The target was an HTH marR-type domain-containing protein from Alcaligenaceae.

Target sequence: MSSKRRPFFYIHQLEQLVRLQLESTLNPLGITAGQYMILSLISRHEPISSAELSRLVKITAQSMGEFIKYLERKDWILRREDPGNKRVLLIETTVAGRVLLRQCEQEVDNLEKEFFKSVSAQEMTLLEGILKKLSAGQH

Starting nanobody, numbered sequentially: EVQLVESGGGVVQPGGSLRLSCVASRIISKMQVAAWYRQTPGNQRDWLATILYKGLTGYADSVKGRFTVSRDNAKNTVYLQMNSLRPEDTALYYCRDQVREYWGQGTLVTVSS

Co-folded model of the target and the binder:
């Protein structure tokens, strides 16, 4: 008598929990979980165009534009002309943005430590490998 | 309604120091992410420094090493210690709550010989 539940149900439940915890942690800093993800990606790939950033996260140019507008209004990013192609604007973090991002990363690290407290180091390594494999396969 | 009030501006000779303060009109309006900006006539406000409630700080290259941001959370007050002032530091200085988007009225700093 096996009570095997669908992996999609677990993924859905965990996504809801993670999103709720991220938002309660990040909202006091003036940033949503989605905005944090975009700021983090900019920091890792800068200088980067809005178009390339959209391809990395597979969202519409309109949605990416809204993230960029918010982060720019907060002075957490800036845009400048690509010296090799003046038709392209490249996005970079500012010092203010990197200070905020560092705090976000510390809060997220604490959240992950608590969330995964019952998961062994070996299980985490396996889980990370599985998640990367699934993410890469979705193109 | 929360009002940010800057103070401590004035006239100082080059090489001098000033300490600016920014206090929220209501102590319960905690400034989670606070920043200092300055503005000269005809220009946009320039970011200078940020301080988070838990103490992380960051500085613009133009002021790093000369300016220090600090805070007293019990008083809901943020400070900007400005040392080795130069004539190009002459500006209207603003405090900003970056979470709630409050700005103060500004305090004028004039550095002249």
């Amino acid at each position: 008598m096996s009570s095997k539940r669908r992996p999609f149900f677990y993924i859905h439940q965990l996504e809801q929990l993670v999103r709720l915890q991220l938002e309660s942690t990040l909202n006091p800093l003036g940033i949503t979980a989605g905005q944090y993800m975009i700021l983090s990606l900019i920091s890792r790939h800068e200088p980067i165009s809005s178009a390339e950033l959209s391809r990395l996260v597979k969202i519409t140019a309109q949605s990416m534009g809204e993230f960029i507008k918010y982060l720019e209004r907060k002075d957490w990013i800036l845009r400048r002309e690509d010296p090799g192609n003046k038709r392209v604007l490249l996005i970079e973090t500012t010092v203010a943005g990197r200070v905020l991002l560092r705090q976000c990363e510390q809060e997220v690290d604490n959240l992950e430590k608590e969330f995964f407290k019952s998961v062994s180091a070996q299980e985490m390594t396996l889980l990370e490998g599985i998640l990367k494999k699934l993410s890469a396969g979705q193109h | 309604e929360v009002q940010l009030v800057e103070s401590g501006g004035g006239v100082v000779q080059p090489g001098g120091s000033l300490r600016l303060s920014c206090v929220a009109s209501r102590i319960i309006s905690k400034m989670q992410v606070a920043a200092w900006y300055r503005q000269t006539p005809g220009n946009q406000r320039d970011w200078l420094a940020t301080i988070l409630y838990k103490g992380l700080t960051g500085y613009a290259d133009s002021v790093k090493g000369r300016f220090t941001v600090s805070r007293d959370n019990a008083k809901n007050t943020v400070y900007l210690q400005m040392n080795s002032l130069r004539p190009e530091d002459t500006a209207l200085y603003y405090c900003r709550d970056q979470v709630r988007e409050y700005w103060g009225q500004g305090t004028l700093v004039t550095v002249s010989s």

Every structure and binding outcome here comes from computational prediction, not measurement.

## Variant 1: V33K

V33K in the binder's CDR1 sharply decreased predicted affinity relative to the starting design, which remained the baseline. V33 had rested against target L29, whereas the lysine variant could not be placed reliably. A long, charged side chain probably suits this hydrophobic spot poorly.

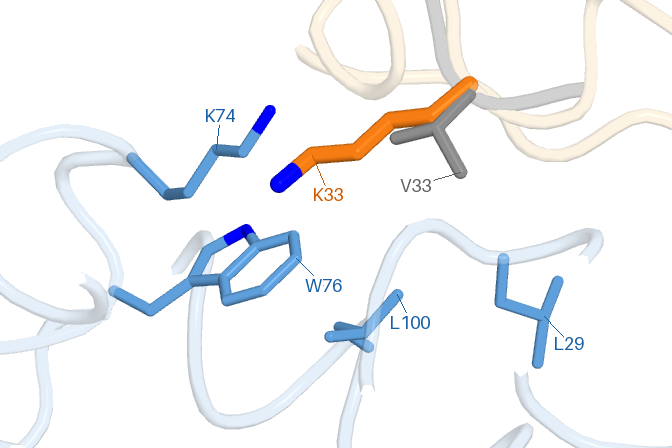
V33K overlaid on the earlier pose, with the old side chain gray, the new one orange, and target L29, K74, W76 and L100 blue. Dashes in these pictures mark polar contacts in a single prediction; only those that persist from model to model count as bonds in the text.

## Variant 2: L52N, L56Y, T57K

With L52N, L56Y and T57K applied to CDR2, modelled binding was reduced. Both leucines had lain against target Q103, with L56 also reaching target R102, while T57 only grazed target V99. Disturbed leucine packing is a plausible cause, but the new pose was uncertain and no mutation can be singled out.

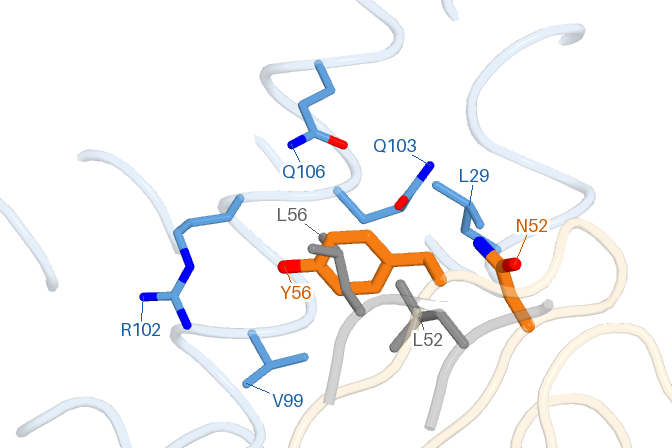
L56Y and L52N beside target V99, R102, Q103 and Q106.

## Variant 3: T50G, R96V, V99P

The predicted consequence of T50G, R96V and V99P was a large loss in binding. Binder T50 had brushed target A96, and binder V99 had covered target L29 and G30. R96 had formed a salt bridge with target D75 and a hydrogen bond to the target's R73 backbone, neither possible for a valine side chain. No dependable pose emerged, and all three mutations may have contributed.

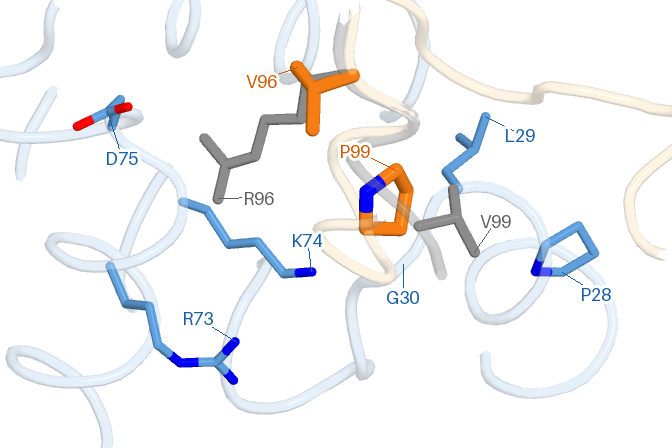
V99P and R96V overlaid on the earlier pose, with target L29, G30, R73 and D75.

## Variant 4: T50M, E101D

The binder was modified through T50M and E101D, and its computed affinity rose greatly, making this the baseline. In CDR2, M50 packed against target A96 and V99, apparently filling space that threonine hardly reached. In CDR3, D101 kept glutamate's packing and salt bridge with target K74 and added a bridge to R73. Binder V99 also gained a backbone hydrogen bond to K74. Either mutation could account for the gain.

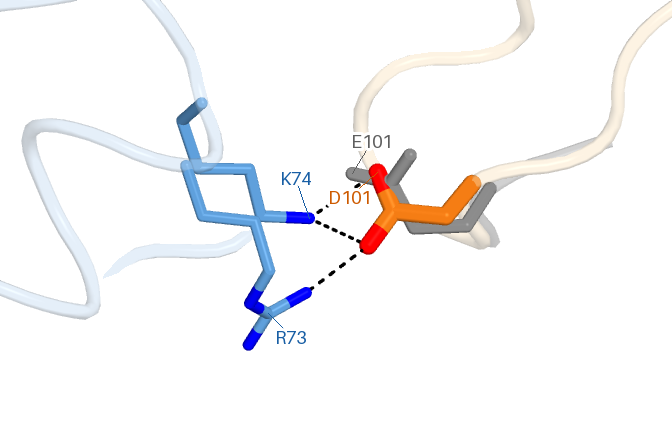
E101D with target R73 and K74.

## Variant 5: M50T, L52N, Q98H

M50T, L52N and Q98H left predicted affinity far below the baseline. T50 lost methionine's contacts, and binder Q32 no longer leaned on target P28. Meanwhile, N52 added a hydrogen bond to target Q103, and H98 preserved both hydrogen bonds to target K74. Losing methionine therefore seems the likeliest cause, though it was not tested alone.

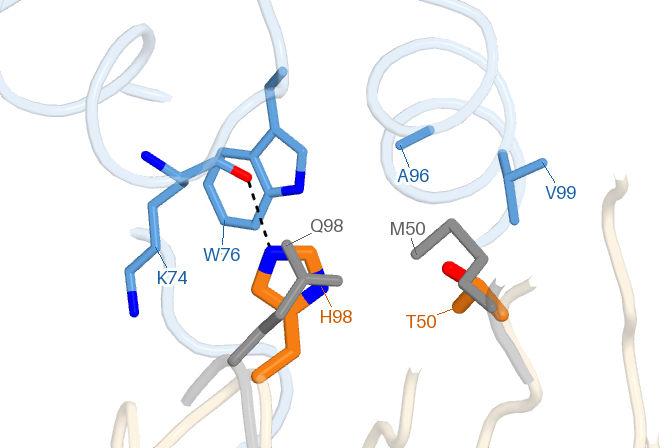
Q98H and M50T with target K74, W76, A96 and V99.

## Variant 6: V99Y

With V99Y in the binder's CDR3, binding was predicted to be much weaker. Tyrosine retained the contact with target G30 and the backbone hydrogen bond to target K74, but lost target L29. The ring was probably too bulky to sit where valine had.

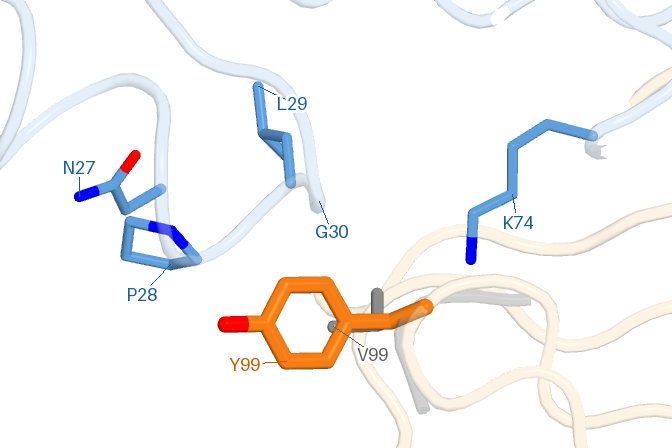
Binder V99Y near target P28, L29, G30 and K74.

## Variant 7: Q32N, L52M, T57S

Q32N, L52M and T57S made no appreciable difference to modelled binding and were not kept. In CDR1, N32 traded packing against target P28 for a hydrogen bond to its backbone. M52 touched target V99 and L100 as well as Q103, while S57 stayed peripheral. The wider contact brought no net benefit in this combination.

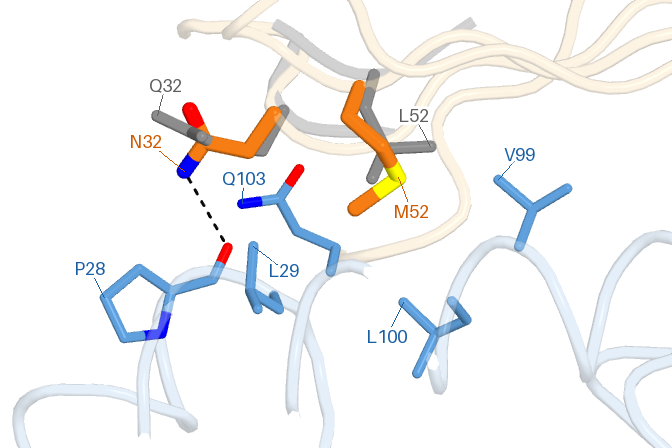
L52M and Q32N with target P28, V99, L100 and Q103.

## Variant 8: Q98H, R100N

After Q98H and R100N, the binder's computed affinity held steady, and the baseline stood. Histidine reproduced both of glutamine's hydrogen bonds to target K74, and binder position 100 made no lasting contact as either residue. Both mutations seem to have been tolerated because little changed at the interface.

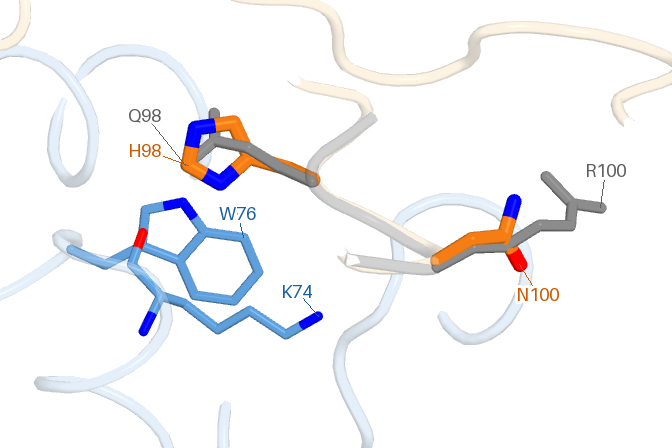
Q98H and R100N with target K74 and W76.

## Variant 9: V33L, M50T, D101E

Combining V33L, M50T and D101E cut predicted affinity severely. This undid both mutations from variant 4, removing the methionine that lay against target A96 and V99 and lengthening the acid paired with target R73 and K74. Leucine may also have crowded target L29, but without a trustworthy pose that remains a guess.

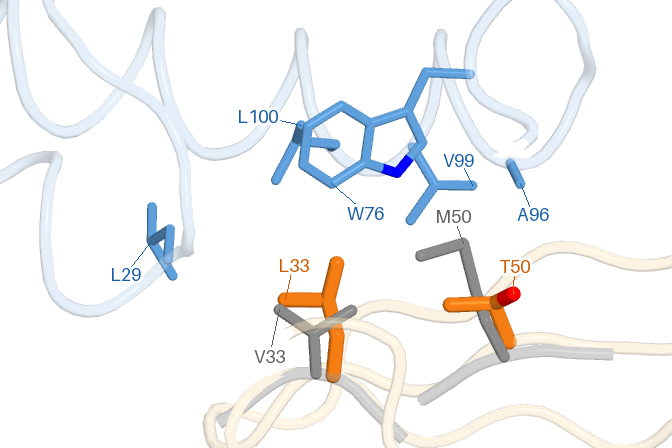
V33L and M50T among target L29, A96, V99 and L100.

## Variant 10: V99A

With V99A applied to the binder, modelled binding was enhanced, giving a new baseline. Alanine gave up target G30 but kept target L29 and the backbone hydrogen bond to K74. Elsewhere, binder L52 gained contact with target V99. Taken with the tyrosine result, this suggests that a small side chain lets the loop settle more comfortably.

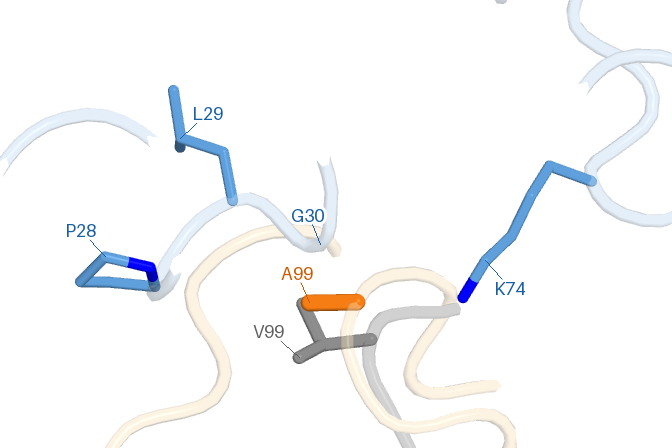
Binder V99A beside target P28, L29, G30 and K74.

## Variant 11: T57F, R96Q

For T57F and R96Q, the computed result was a large loss in binding. F57 skimmed target V99 just as threonine had, but Q96 lost arginine's salt bridge to target D75 and its hydrogen bond to the R73 backbone. Packing also disappeared between binder L52 and target V99, and between binder D101 and target K74. The contacts point to R96Q, although it was not isolated.

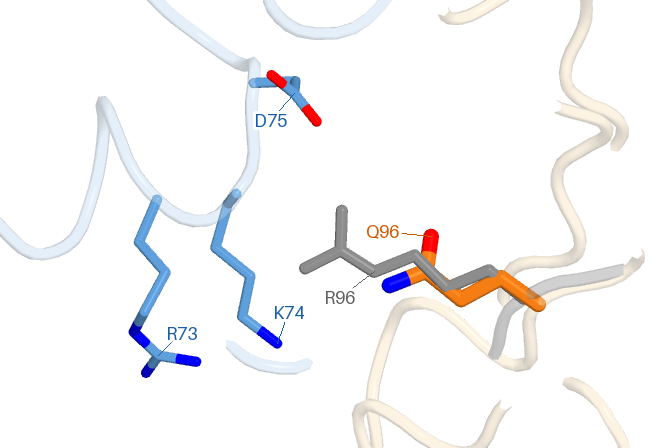
R96Q with target R73, K74 and D75.

## Variant 12: Q32N, T57S

The binder received Q32N and T57S, and its predicted affinity stayed about level, so neither was carried forward. N32 both touched target P28 and hydrogen-bonded to its backbone, while S57 still scarcely reached target V99. As in variant 7, the extra hydrogen bond brought no evident gain, perhaps because it only replaced one to water.

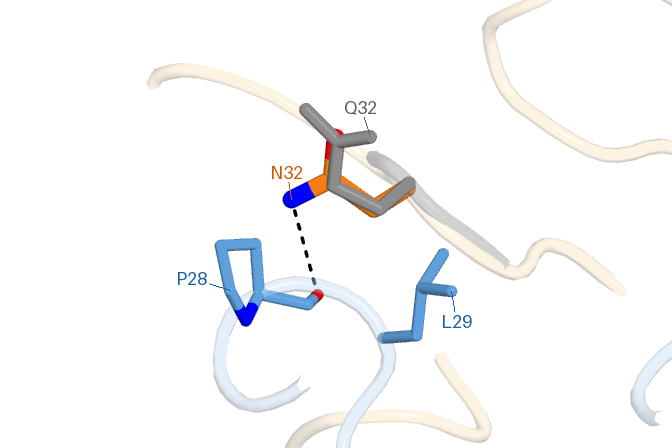
Q32N next to target P28 and L29.

## Variant 13: A99V, D101E

The reversions A99V and D101E decreased modelled affinity relative to the baseline. Binder V99 regained target G30 but lacked the backbone hydrogen bond to target K74. E101 bridged target R73 and K74 just as aspartate had. The decline fits the preference for alanine in variant 10, though the longer acid may have contributed.

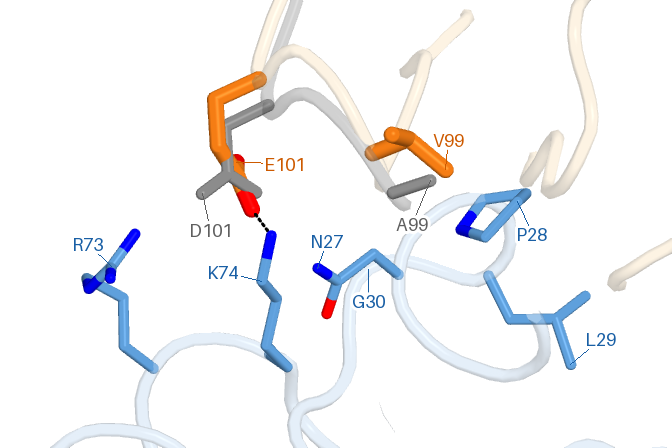
A99V and D101E with target L29, G30, R73 and K74.

## Variant 14: Q98Y

With Q98Y in place, predicted binding was reduced. Tyrosine lay against target K74 and W76, but only the hydrogen bond from its own backbone to K74 survived. Neighbouring binder A99 lost its hold on target L29 and K74, and binder L52 lost target V99. Accommodating the ring probably shifted the binder.

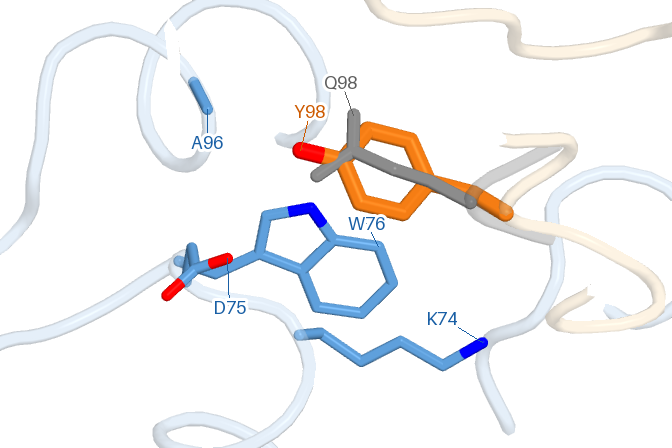
Q98Y near target K74, D75, W76 and A96.

## Variant 15: Q98E

The expected effect of Q98E on binding was a loss. Glutamate touched target W76 but, lacking glutamine's amide donor, gave up the hydrogen bond to the target's K74 backbone. It also put a negative charge near target D75, and that repulsion is the likeliest explanation.

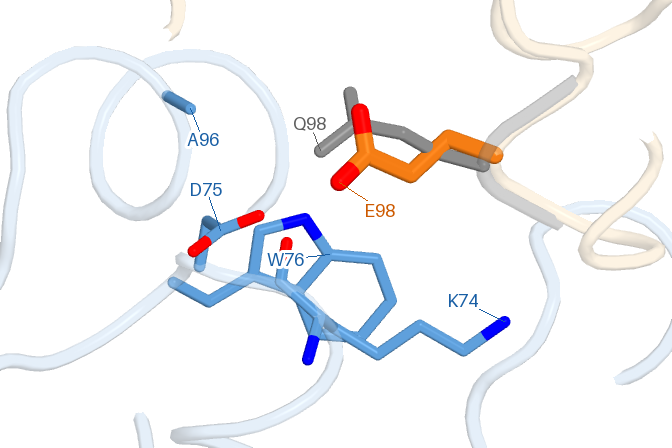
Q98E near target K74, D75, W76 and A96.

## Variant 16: Q32N, L52T, Q98A

With the mutations Q32N, L52T and Q98A, computed affinity rose, and all three were kept. N32 added its hydrogen bond to the target's P28 backbone, and T52 exchanged contact with target V99 for a hydrogen bond to Q103. A98 retained only its own backbone's bond to target K74, suggesting that glutamine's side chain was dispensable. Binder Y53 newly touched target L29 and hydrogen-bonded to E107, while binder K54 settled against Q103. A better-seated CDR2 may explain the gain, but no single mutation can take the credit.

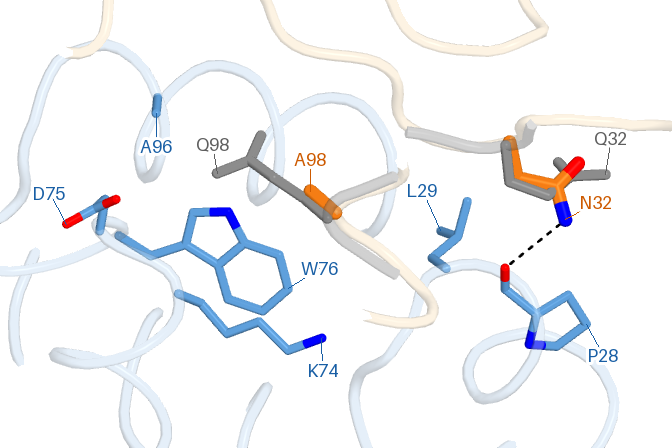
Q98A and Q32N with target P28, L29, K74, D75 and W76.

## The final design and the target's preferences

Variant 16 was best overall, with far stronger predicted binding than the start and a confidently modelled interface. It carried Q32N, T50M, L52T, Q98A, V99A and E101D.

Final sequence: EVQLVESGGGVVQPGGSLRLSCVASRIISKMNVAAWYRQTPGNQRDWLAMITYKGLTGYADSVKGRFTVSRDNAKNTVYLQMNSLRPEDTALYYCRDAARDYWGQGTLVTVSS

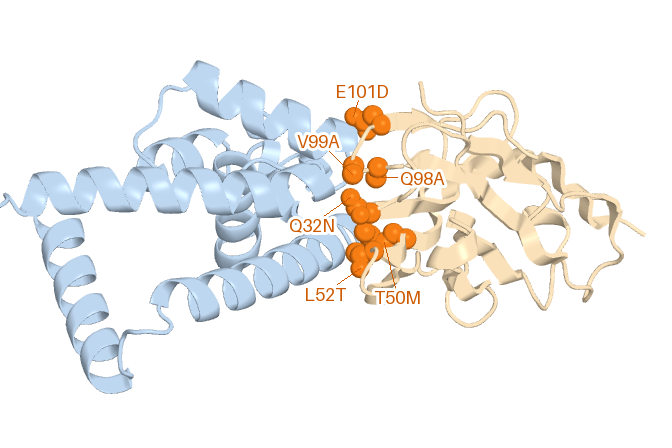
The final complex, with the target pale blue, the binder pale orange, and side chains that differ from the start as orange spheres.

The predictions favor hydrophobic side chains against the target's helices: binder V33 on L29 and L100, framework W47 on V95 and A96, and M50 on A96 and V99. Along target R102, Q103 and E107, they favor the mix of packing and polar bonds supplied by binder T52, Y53, K54 and L56.

At target R73 to D75, they favor complementary charges, with binder R96 facing D75, supported by framework Y37, and an acid at binder 101 facing K74. Binder positions 98 and 99 hold K74 through their backbones, so alanine suffices at both.

The models argue against lysine at binder 33, tyrosine at 98 or 99, and an acid at 98. Every variant that gave up M50 or R96 was also predicted to bind far more weakly, though always alongside other mutations.